# Designing a nanobody against a LexA DNA-binding domain

The target is a LexA repressor DNA-binding domain-containing protein from Chloroflexota.

Target sequence: MSDDNPKNRDRVFEFIVEYKREHDGTAPSIKEIAQSCFLSKSTVKHHLFMLEREKRIRVVGRRAIEVIGGSWDMPDDEG

Starting nanobody, numbered sequentially: QVQLQESGGGLVQAGGSLRLSCTVSGRIPSNLILGWFRQAAGKGREFVAAMNWRVGSTYHTDSVKGRFTISKDSAKNTMYLQMNSLKPEDTAVYYCAHLLPGGGPDDESGYDNWGQGTQVTVSS

The predicted pose of the binder on its target:
């Protein structure tokens, strides 16, 4: 079964959302997503590309993934 | 530390079914990934299946794919391994364990907090 199926894309999205909730808005790394979803790093990168194309996330860096419509998309002015 | 305890092992005839339980207690990490391994007499531990508790991702070794299903009951803090179409080669002590950050799901060296094991014996 292919690792790029839409079900895995939703699980990657869910993991990002939950990780950010538990880490004050910090996004998980590619490696953490890969481990947690049982996917290769290349497959994770593909899903992140598709999630961004679908406008569900915005990838701005290695640990900087914003959930579109989420409360964690502006973390640097909280303090 | 997370603490894990297996149960539900026993003797079953080939073609039969059995459901193993892995009860989770203690200090539970937020990104809990649990794996099932098995060890036949005289052999090393081999990977069976793994689950990410929160997001529900699962991963199975090829030899059990389609026969074994991993699931959970969050209210009981218990992961299950439903084993169908059992074969004599499934005979082993089954263990659950916690996957550490950075470990591969099928690599036993990446796991800690191993349970005590539960014996599954499949007769011909």
């Amino acid at each position: 079964m292919s690792d790029d199926n839409p079900k895995n894309r939703d699980r990657v999205f869910e993991f990002i959302v939950e990780y950010k909730r538990e880490h004050d808005g910090t996004a998980p790394s590619i490696k953490e997503i890969a481990q947690s979803c049982f996917l290769s790093k290349s497959t994770v990168k593909h899903h992140l590309f598709m999630l961004e194309r679908e406008k569900r996330i915005r990838v701005v860096g290695r640990r900087a993934i914003e959930v579109i419509g989420g409360s964690w998309d502006m973390p640097d002015d909280e303090g | 530390q997370v603490q894990l305890q297996e149960s539900g092992g026993g003797l079953v005839q080939a073609g039969g079914s059995l459901r193993l339980s892995c009860t989770v207690s203690g200090r539970i990490p937020s990104n809990l990934i649990l794996g099932w391994f098995r060890q036949a007499a005289g052999k090393g531990r081999e990977f069976v299946a793994a689950m990410n508790w929160r997001v529900g991702s699962t991963y199975h070794t090829d030899s059990v794919k389609g026969r074994f299903t991993i699931s959970k009951d969050s209210a009981k803090n218990t992961m299950y391994l439903q084993m169908n179409s059992l074969k004599p080669e499934d005979t082993a002590v089954y263990y659950c364990a916690h996957l550490l950050p950075g470990g591969g799901p099928d690599d036993e060296s990446g796991y800690d907090n191993w349970g005590q094991g539960t014996q599954v014996t499949v007769s011909s």

All structures and binding effects described here are computed, and none has been measured.

## CDR2 and the target's helical face

The first mutant combines V55I in CDR2, where Val55 packs against the target's Glu14 and Phe15, with L100R in CDR3, where Leu100's backbone hydrogen-bonds to the target's Gln35. Is predicted binding gained or reduced? Gained, and this mutant becomes the template for further substitutions. Arg100 keeps the backbone bond, while Ile55 adds packing on the target's Cys37 and a backbone bond to its Arg11. Isoleucine may fill the site better, though either substitution could be responsible.

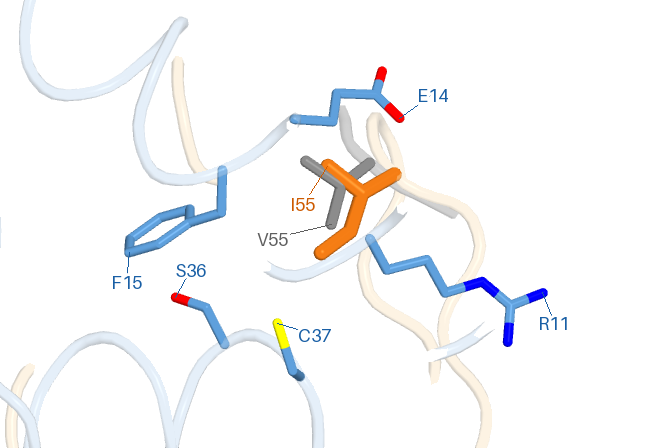
V55I, with the old side chain gray, the new one orange, and target residues Arg11, Glu14, Phe15 and Cys37 blue. Throughout, dashed lines are the polar contacts of just the one model drawn; the text goes by what most predictions agree on, which may be fewer bonds.

Next, I55V undoes that isoleucine, and R100Q replaces the arginine bonded through its backbone to the target's Gln35. Is this mutant predicted to bind more strongly or more weakly than the template? More weakly. Gln100 keeps the bond, but Val55 loses the target's Arg11 and Cys37, and other binder contacts with Glu22 and Gln35 disappear. The shorter valine is a plausible, unproven cause.

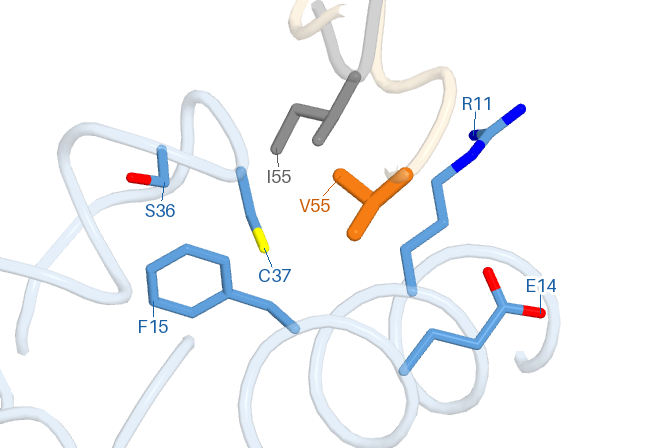
I55V beside the target's Arg11, Glu14, Phe15 and Cys37.

S57I enlarges a CDR2 serine lying against the target's Cys37 and Phe38. Would you expect the modelled mutant to bind less or more avidly? Less avidly. Ile57 additionally reaches the target's Arg11, but the binder's Ile55 loses Glu14 and Cys37, and its Ser30 loses Glu22. Perhaps the neighboring isoleucines crowd each other.

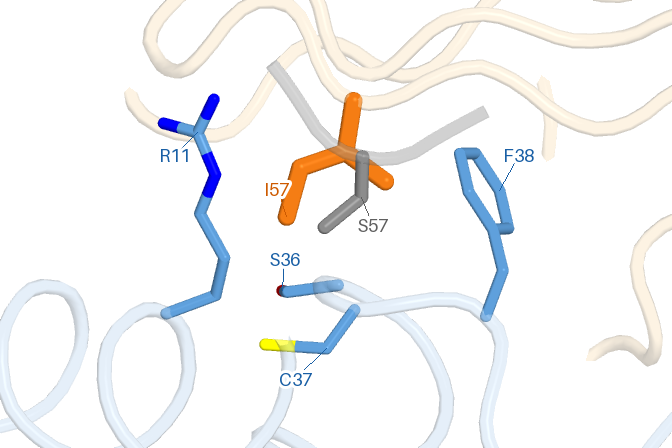
S57I beside the target's Arg11, Cys37 and Phe38.

R54L removes a CDR2 arginine that forms salt bridges with the target's Glu18 and Glu22. Is it tolerated without loss of predicted affinity? Yes, predicted affinity even improves, making this the new template. Leu54 packs against the target's Phe15, Glu18 and Tyr19, while the binder's Ser30 switches its hydrogen bond from Glu22 to His23. Covering aromatic rings is probably worth more here than salt bridges, which must compete with water.

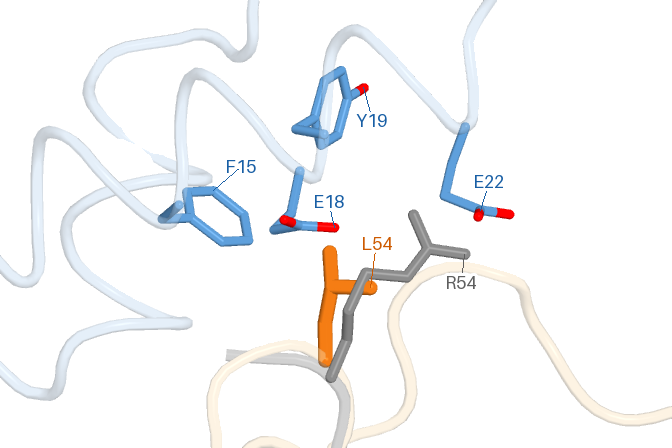
R54L near the target's Phe15, Glu18, Tyr19 and Glu22, with the old binder laid onto the new pose.

## Around the target's Ser36 and Phe38

The binder's Ala50 and Tyr59 both rest against the target's Phe38. Suppose someone swaps in A50I and Y59F: is that a predicted upgrade? No, a large downgrade, and the template stays. Both new residues still touch Phe38, so the contacts explain little. Isoleucine may be too bulky, or the tyrosine hydroxyl may matter.

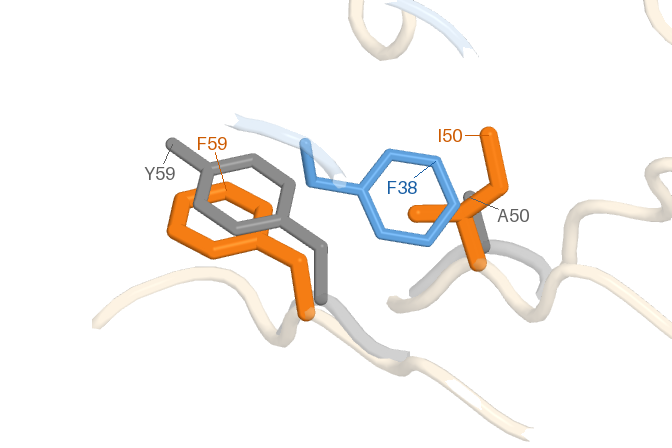
Y59F and A50I beside the target's Phe38.

Another mutant carries T58V, Y59G, L99G and G103K. Thr58 grazes the target's Phe38 and Tyr59 packs against it, while Leu99 and the Gly103 backbone engage the target's Gln35. Does this set compromise predicted recognition? Yes, severely, and no reliable pose emerges. The new glycines strip away packing surface and lysine may strain CDR3, but the effects cannot be separated.

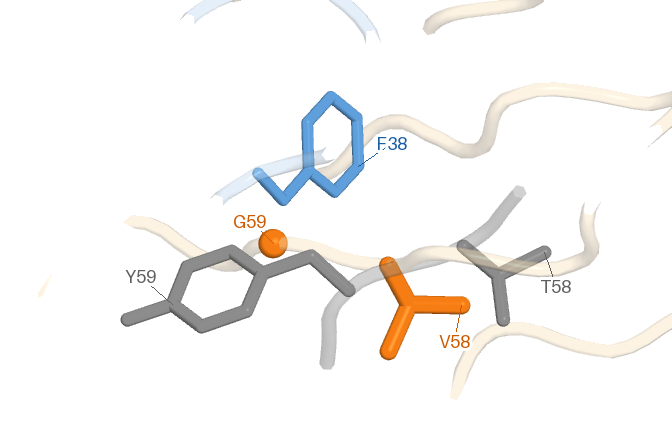
Y59G and T58V beside the target's Phe38.

Now I55V comes alone, shortening an isoleucine that in this template touches the target's Arg11, Glu14, Phe15 and Glu18. Is computed binding gained or reduced? Reduced. Val55 trades packing on Arg11 for a backbone bond, and the binder's Asn52 and Ser57 lose hydrogen bonds to the target's Ser36. In this setting, isoleucine's extra carbon seems to help seat the loop.

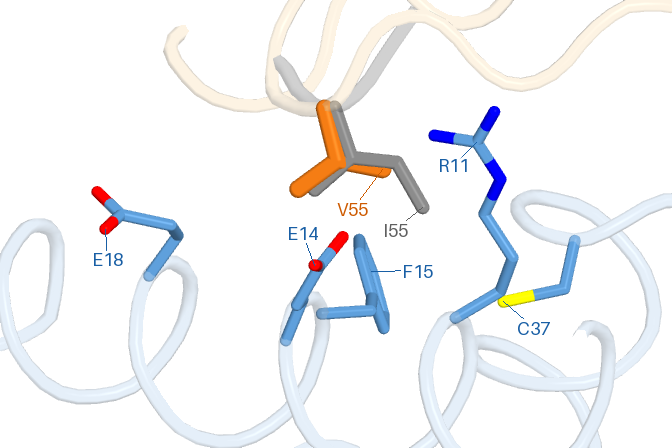
I55V beside the target's Arg11, Glu14, Phe15 and Glu18.

N31S shortens a CDR1 asparagine that packs on the target's Phe15 and hydrogen-bonds to its Ser36. Which better describes the modelled mutant, a stronger binder or a weaker one? A much weaker one. Ser31 only brushes those residues, suggesting that serine is too short to do the asparagine's work.

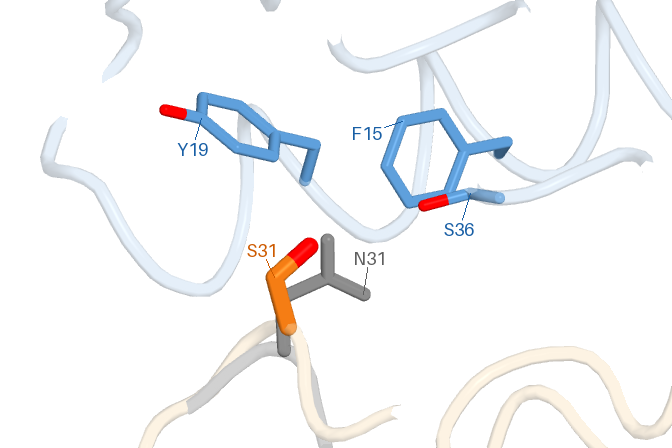
N31S beside the target's Phe15, Tyr19 and Ser36.

N52S makes the same exchange in CDR2, where Asn52 packs against and hydrogen-bonds to the target's Ser36. Can you tell whether predicted binding is less or more avid? It is about equal, and the template is kept. Ser52 bonds to the backbone of Ser36 and touches Phe38, which may offset contacts lost by the binder's Ser57.

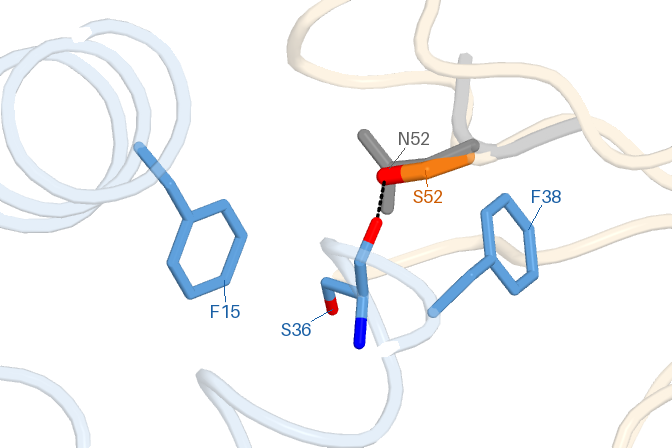
N52S beside the target's Phe15, Ser36 and Phe38.

The next mutant joins I33T, W53M, I55V and S57I. The binder's Ile33 touches the target's Gln35, Ser36 and Phe38, while Trp53 has no steady partner. Ile55 lies along the target's helix from Arg11 to Glu18, and Ser57 contacts Arg11, Ser36 and Phe38. Is the set tolerated without loss of predicted affinity? Yes, it is computed to bind better, and all four substitutions enter the template.

Thr33 retains only Phe38, and Met53 has no steady partner either. Val55 gives up Arg11, which Ile57 covers along with Cys37 and Phe38. I55V and S57I each fared worse alone, so valine may make room for the neighboring isoleucine, although the changes at 33 and 53 could also account for the gain.

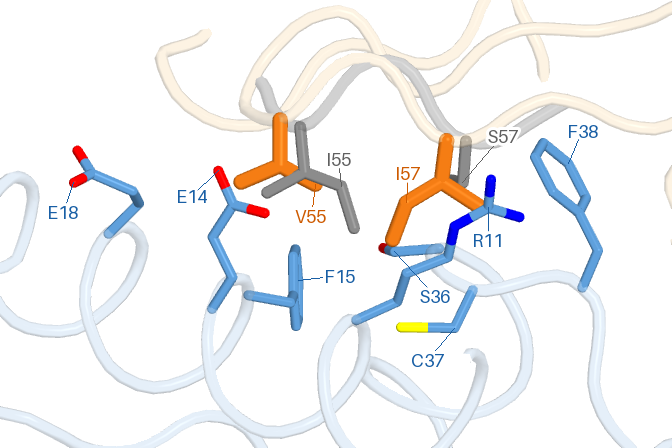
I55V and S57I beside the target's Arg11, Glu14, Phe15, Glu18, Cys37 and Phe38.

## Across the paratope

Val55 now packs against the target's Glu14, Phe15 and Glu18. Would swapping in V55S be a predicted upgrade? No, a steep downgrade. Ser55 makes only glancing contact with the target's Phe15 and Ser36. Despite the glutamates, this site appears to want a nonpolar group against the ring and their carbon stems.

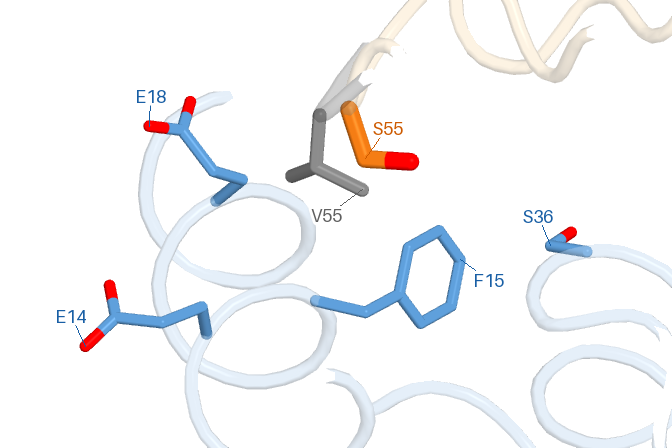
V55S beside the target's Glu14, Phe15, Glu18 and Ser36.

A50M, N52W, L54E and Y59M arrive together. Ala50 and Tyr59 touch the target's Phe38, Asn52 its Ser36, and Leu54 its Phe15, Glu18 and Tyr19. Is modelled recognition compromised? Yes, badly, leaving no trustworthy pose. Glu54 would bring negative charge near the target's Glu18, and Met50 and Trp52 may not fit, but none is tested alone.

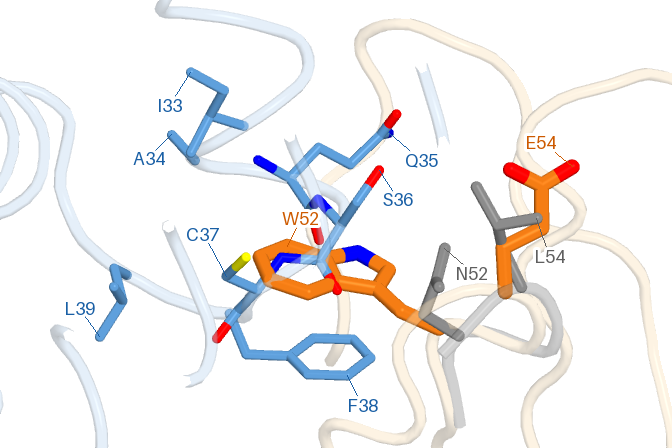
N52W and L54E near the target's stretch from Ile33 to Leu39, with the mutant laid onto the earlier design's pose.

Consider T33V, I57S, R100I and G104V. Thr33 touches the target's Phe38, and Ile57 its Arg11, Cys37 and Phe38. Arg100's backbone bonds to the target's Gln35, while Gly104 has no steady contact. Is predicted binding gained or reduced? Greatly reduced, and the complex cannot be placed with confidence. Lost packing at 57 or a stiffer CDR3 could each contribute.

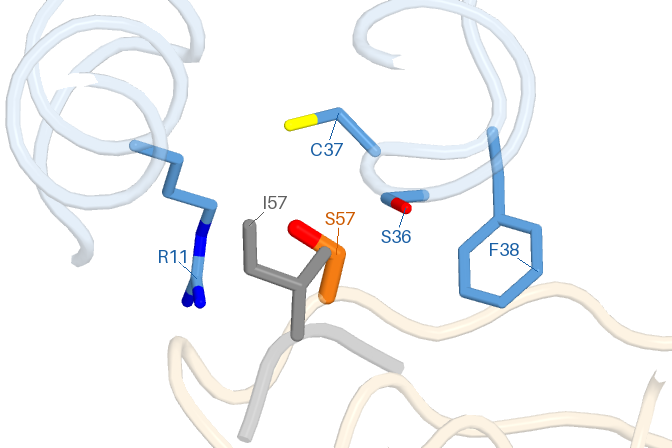
I57S beside the target's Arg11, Cys37 and Phe38.

S30L replaces a CDR1 serine that touches the target's Glu22 and hydrogen-bonds to its His23. Is the mutant predicted to be a stronger binder or a weaker one? Neither, it is roughly equivalent, and Ser30 stays. Leu30 packs against His23, apparently making up for the lost bond.

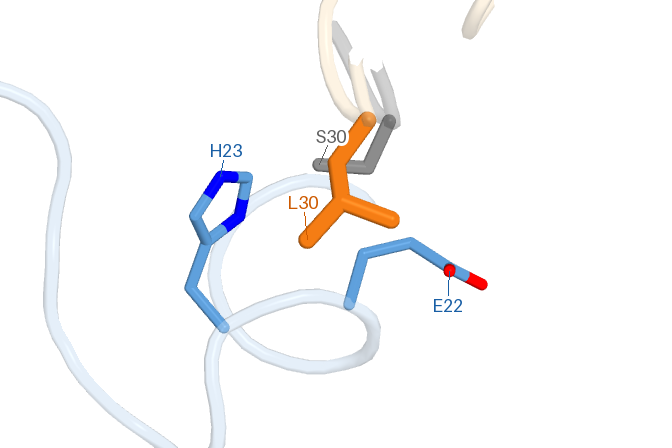
S30L beside the target's Glu22 and His23.

A50Q lengthens the alanine lying against the target's Phe38. Do you expect less or more avid binding in the model? Far less avid. Gln50 still touches the ring, so contacts alone do not explain the drop. Together with the isoleucine and methionine mutants, it suggests that there is little room here.

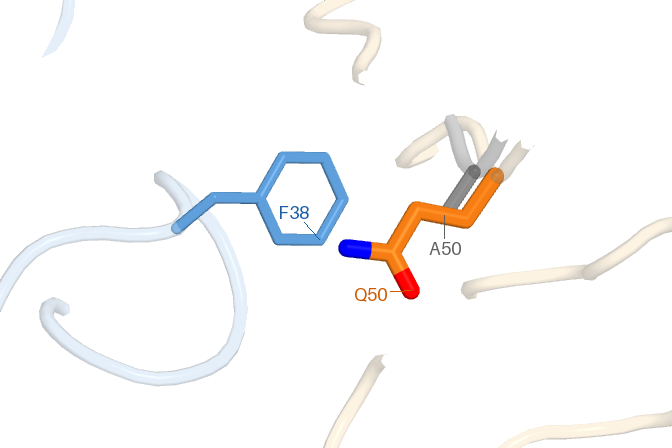
A50Q beside the target's Phe38.

V55N puts an amide where valine meets the target's Glu14, Phe15 and Glu18. Is it tolerated without loss of predicted affinity? No, the loss is large, and no dependable pose is found. Asparagine is close to valine in size, so its polarity is the likelier problem.

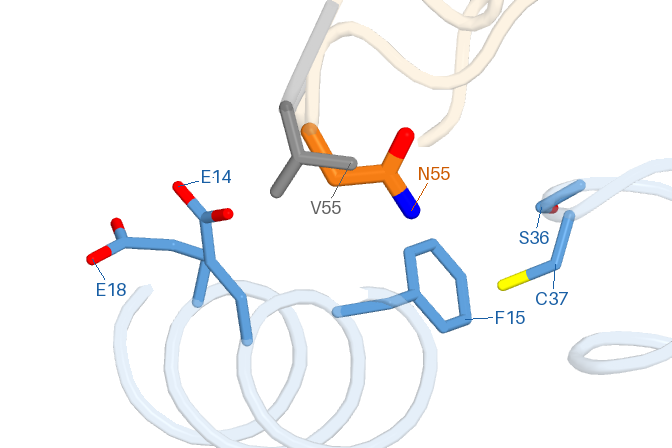
V55N near the target's Glu14, Phe15 and Glu18, with the mutant laid onto the earlier design's pose.

Suppose someone combines M51L, N52H, V55K and Y59L. Met51 skims the target's Phe38 and Tyr59 packs on it, while Asn52 meets the target's Ser36 and Val55 its helix around Phe15. Is that a predicted upgrade? No, a major downgrade, with a shifted pose.

Leu51 still skims Phe38, His52 moves onto it, and Leu59 extends to the target's Leu39 and Ser40. Lys55 finds no steady partner, even among the glutamates, and the binder's Ser30 and Asn31 lose their hydrogen bonds. New CDR3 contacts apparently cannot compensate, though no single substitution can be blamed.

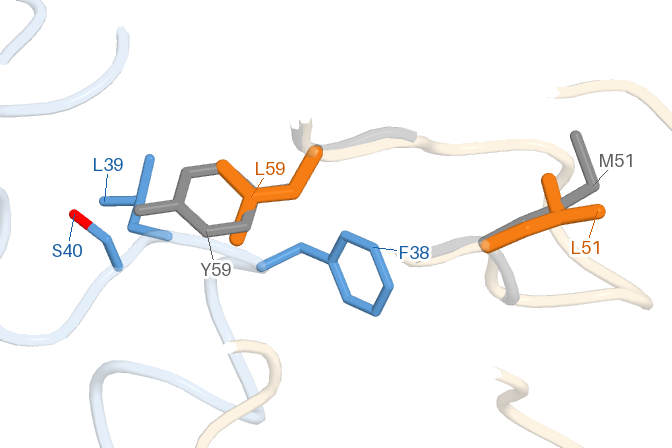
Y59L and M51L near the target's Phe38, Leu39 and Ser40, with the old binder laid onto the new pose.

Another mutant carries N31S, T33D, Y59V and G103D. Asn31 engages the target's Phe15, Tyr19 and Ser36, Thr33 and Tyr59 its Phe38, and the Gly103 backbone its Gln35. Does this compromise computed recognition? Yes, profoundly, with no credible pose. N31S was already costly alone, and charged aspartate probably sits poorly against Phe38.

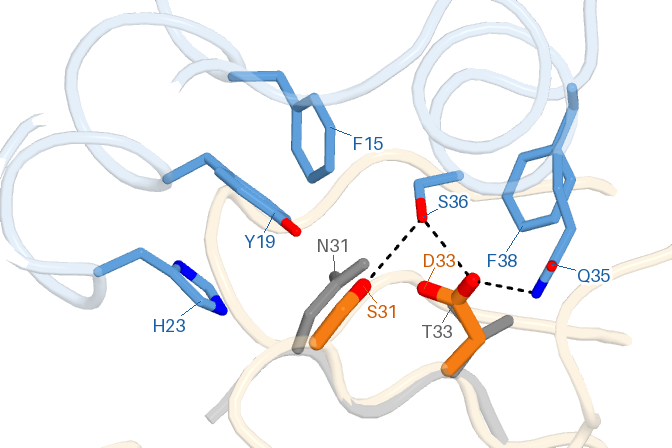
N31S and T33D near the target's Phe15, Tyr19, Ser36 and Phe38.

## What the target wants

The best design carries I33T, W53M, R54L, S57I and L100R, with position 55 back to valine. It is predicted to bind far better than the starting nanobody, through a confidently modelled interface.

Final sequence: QVQLQESGGGLVQAGGSLRLSCTVSGRIPSNLTLGWFRQAAGKGREFVAAMNMLVGITYHTDSVKGRFTISKDSAKNTMYLQMNSLKPEDTAVYYCAHLRPGGGPDDESGYDNWGQGTQVTVSS

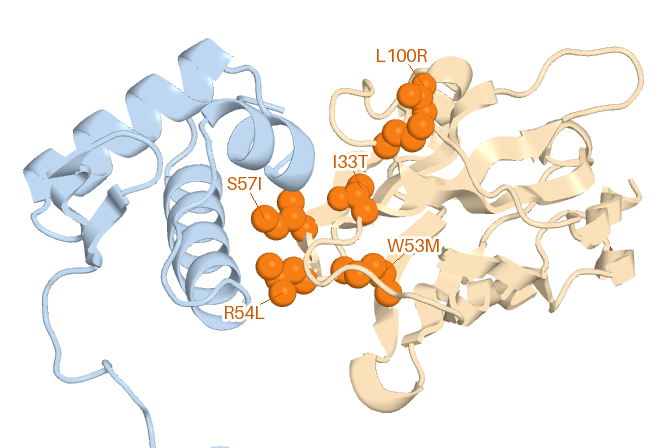
The final complex, with the target pale blue, the binder pale orange, and side chains that differ from the start as orange spheres.

The predictions favor nonpolar CDR2 side chains against the target's helical face: leucine at 54 over Phe15 and Tyr19, and valine or isoleucine at 55 between Glu14, Phe15 and Glu18. Positions 55 and 57 seem best chosen together, as Ile55 with Ser57 or, in the best design, Val55 with Ile57.

They also favor Asn31, which reaches the target's Ser36, and a small Ala50 against its Phe38. Thr33, Ile57, Tyr59 and Pro105 complete the binder's cover of that ring; every mutant replacing Tyr59 fares far worse, though always with other changes. CDR3 holds the target's Gln35 through Leu99 and the backbones of Arg100 and Gly103. There is some freedom at 30, which accepts leucine, and at 52, which accepts serine.

The predictions argue against polar or charged residues at 55, bulk at 50 and shortening Asn31. Although the target's helix is rich in glutamate, covering its aromatic rings appears to serve a binder better than pairing with its charges.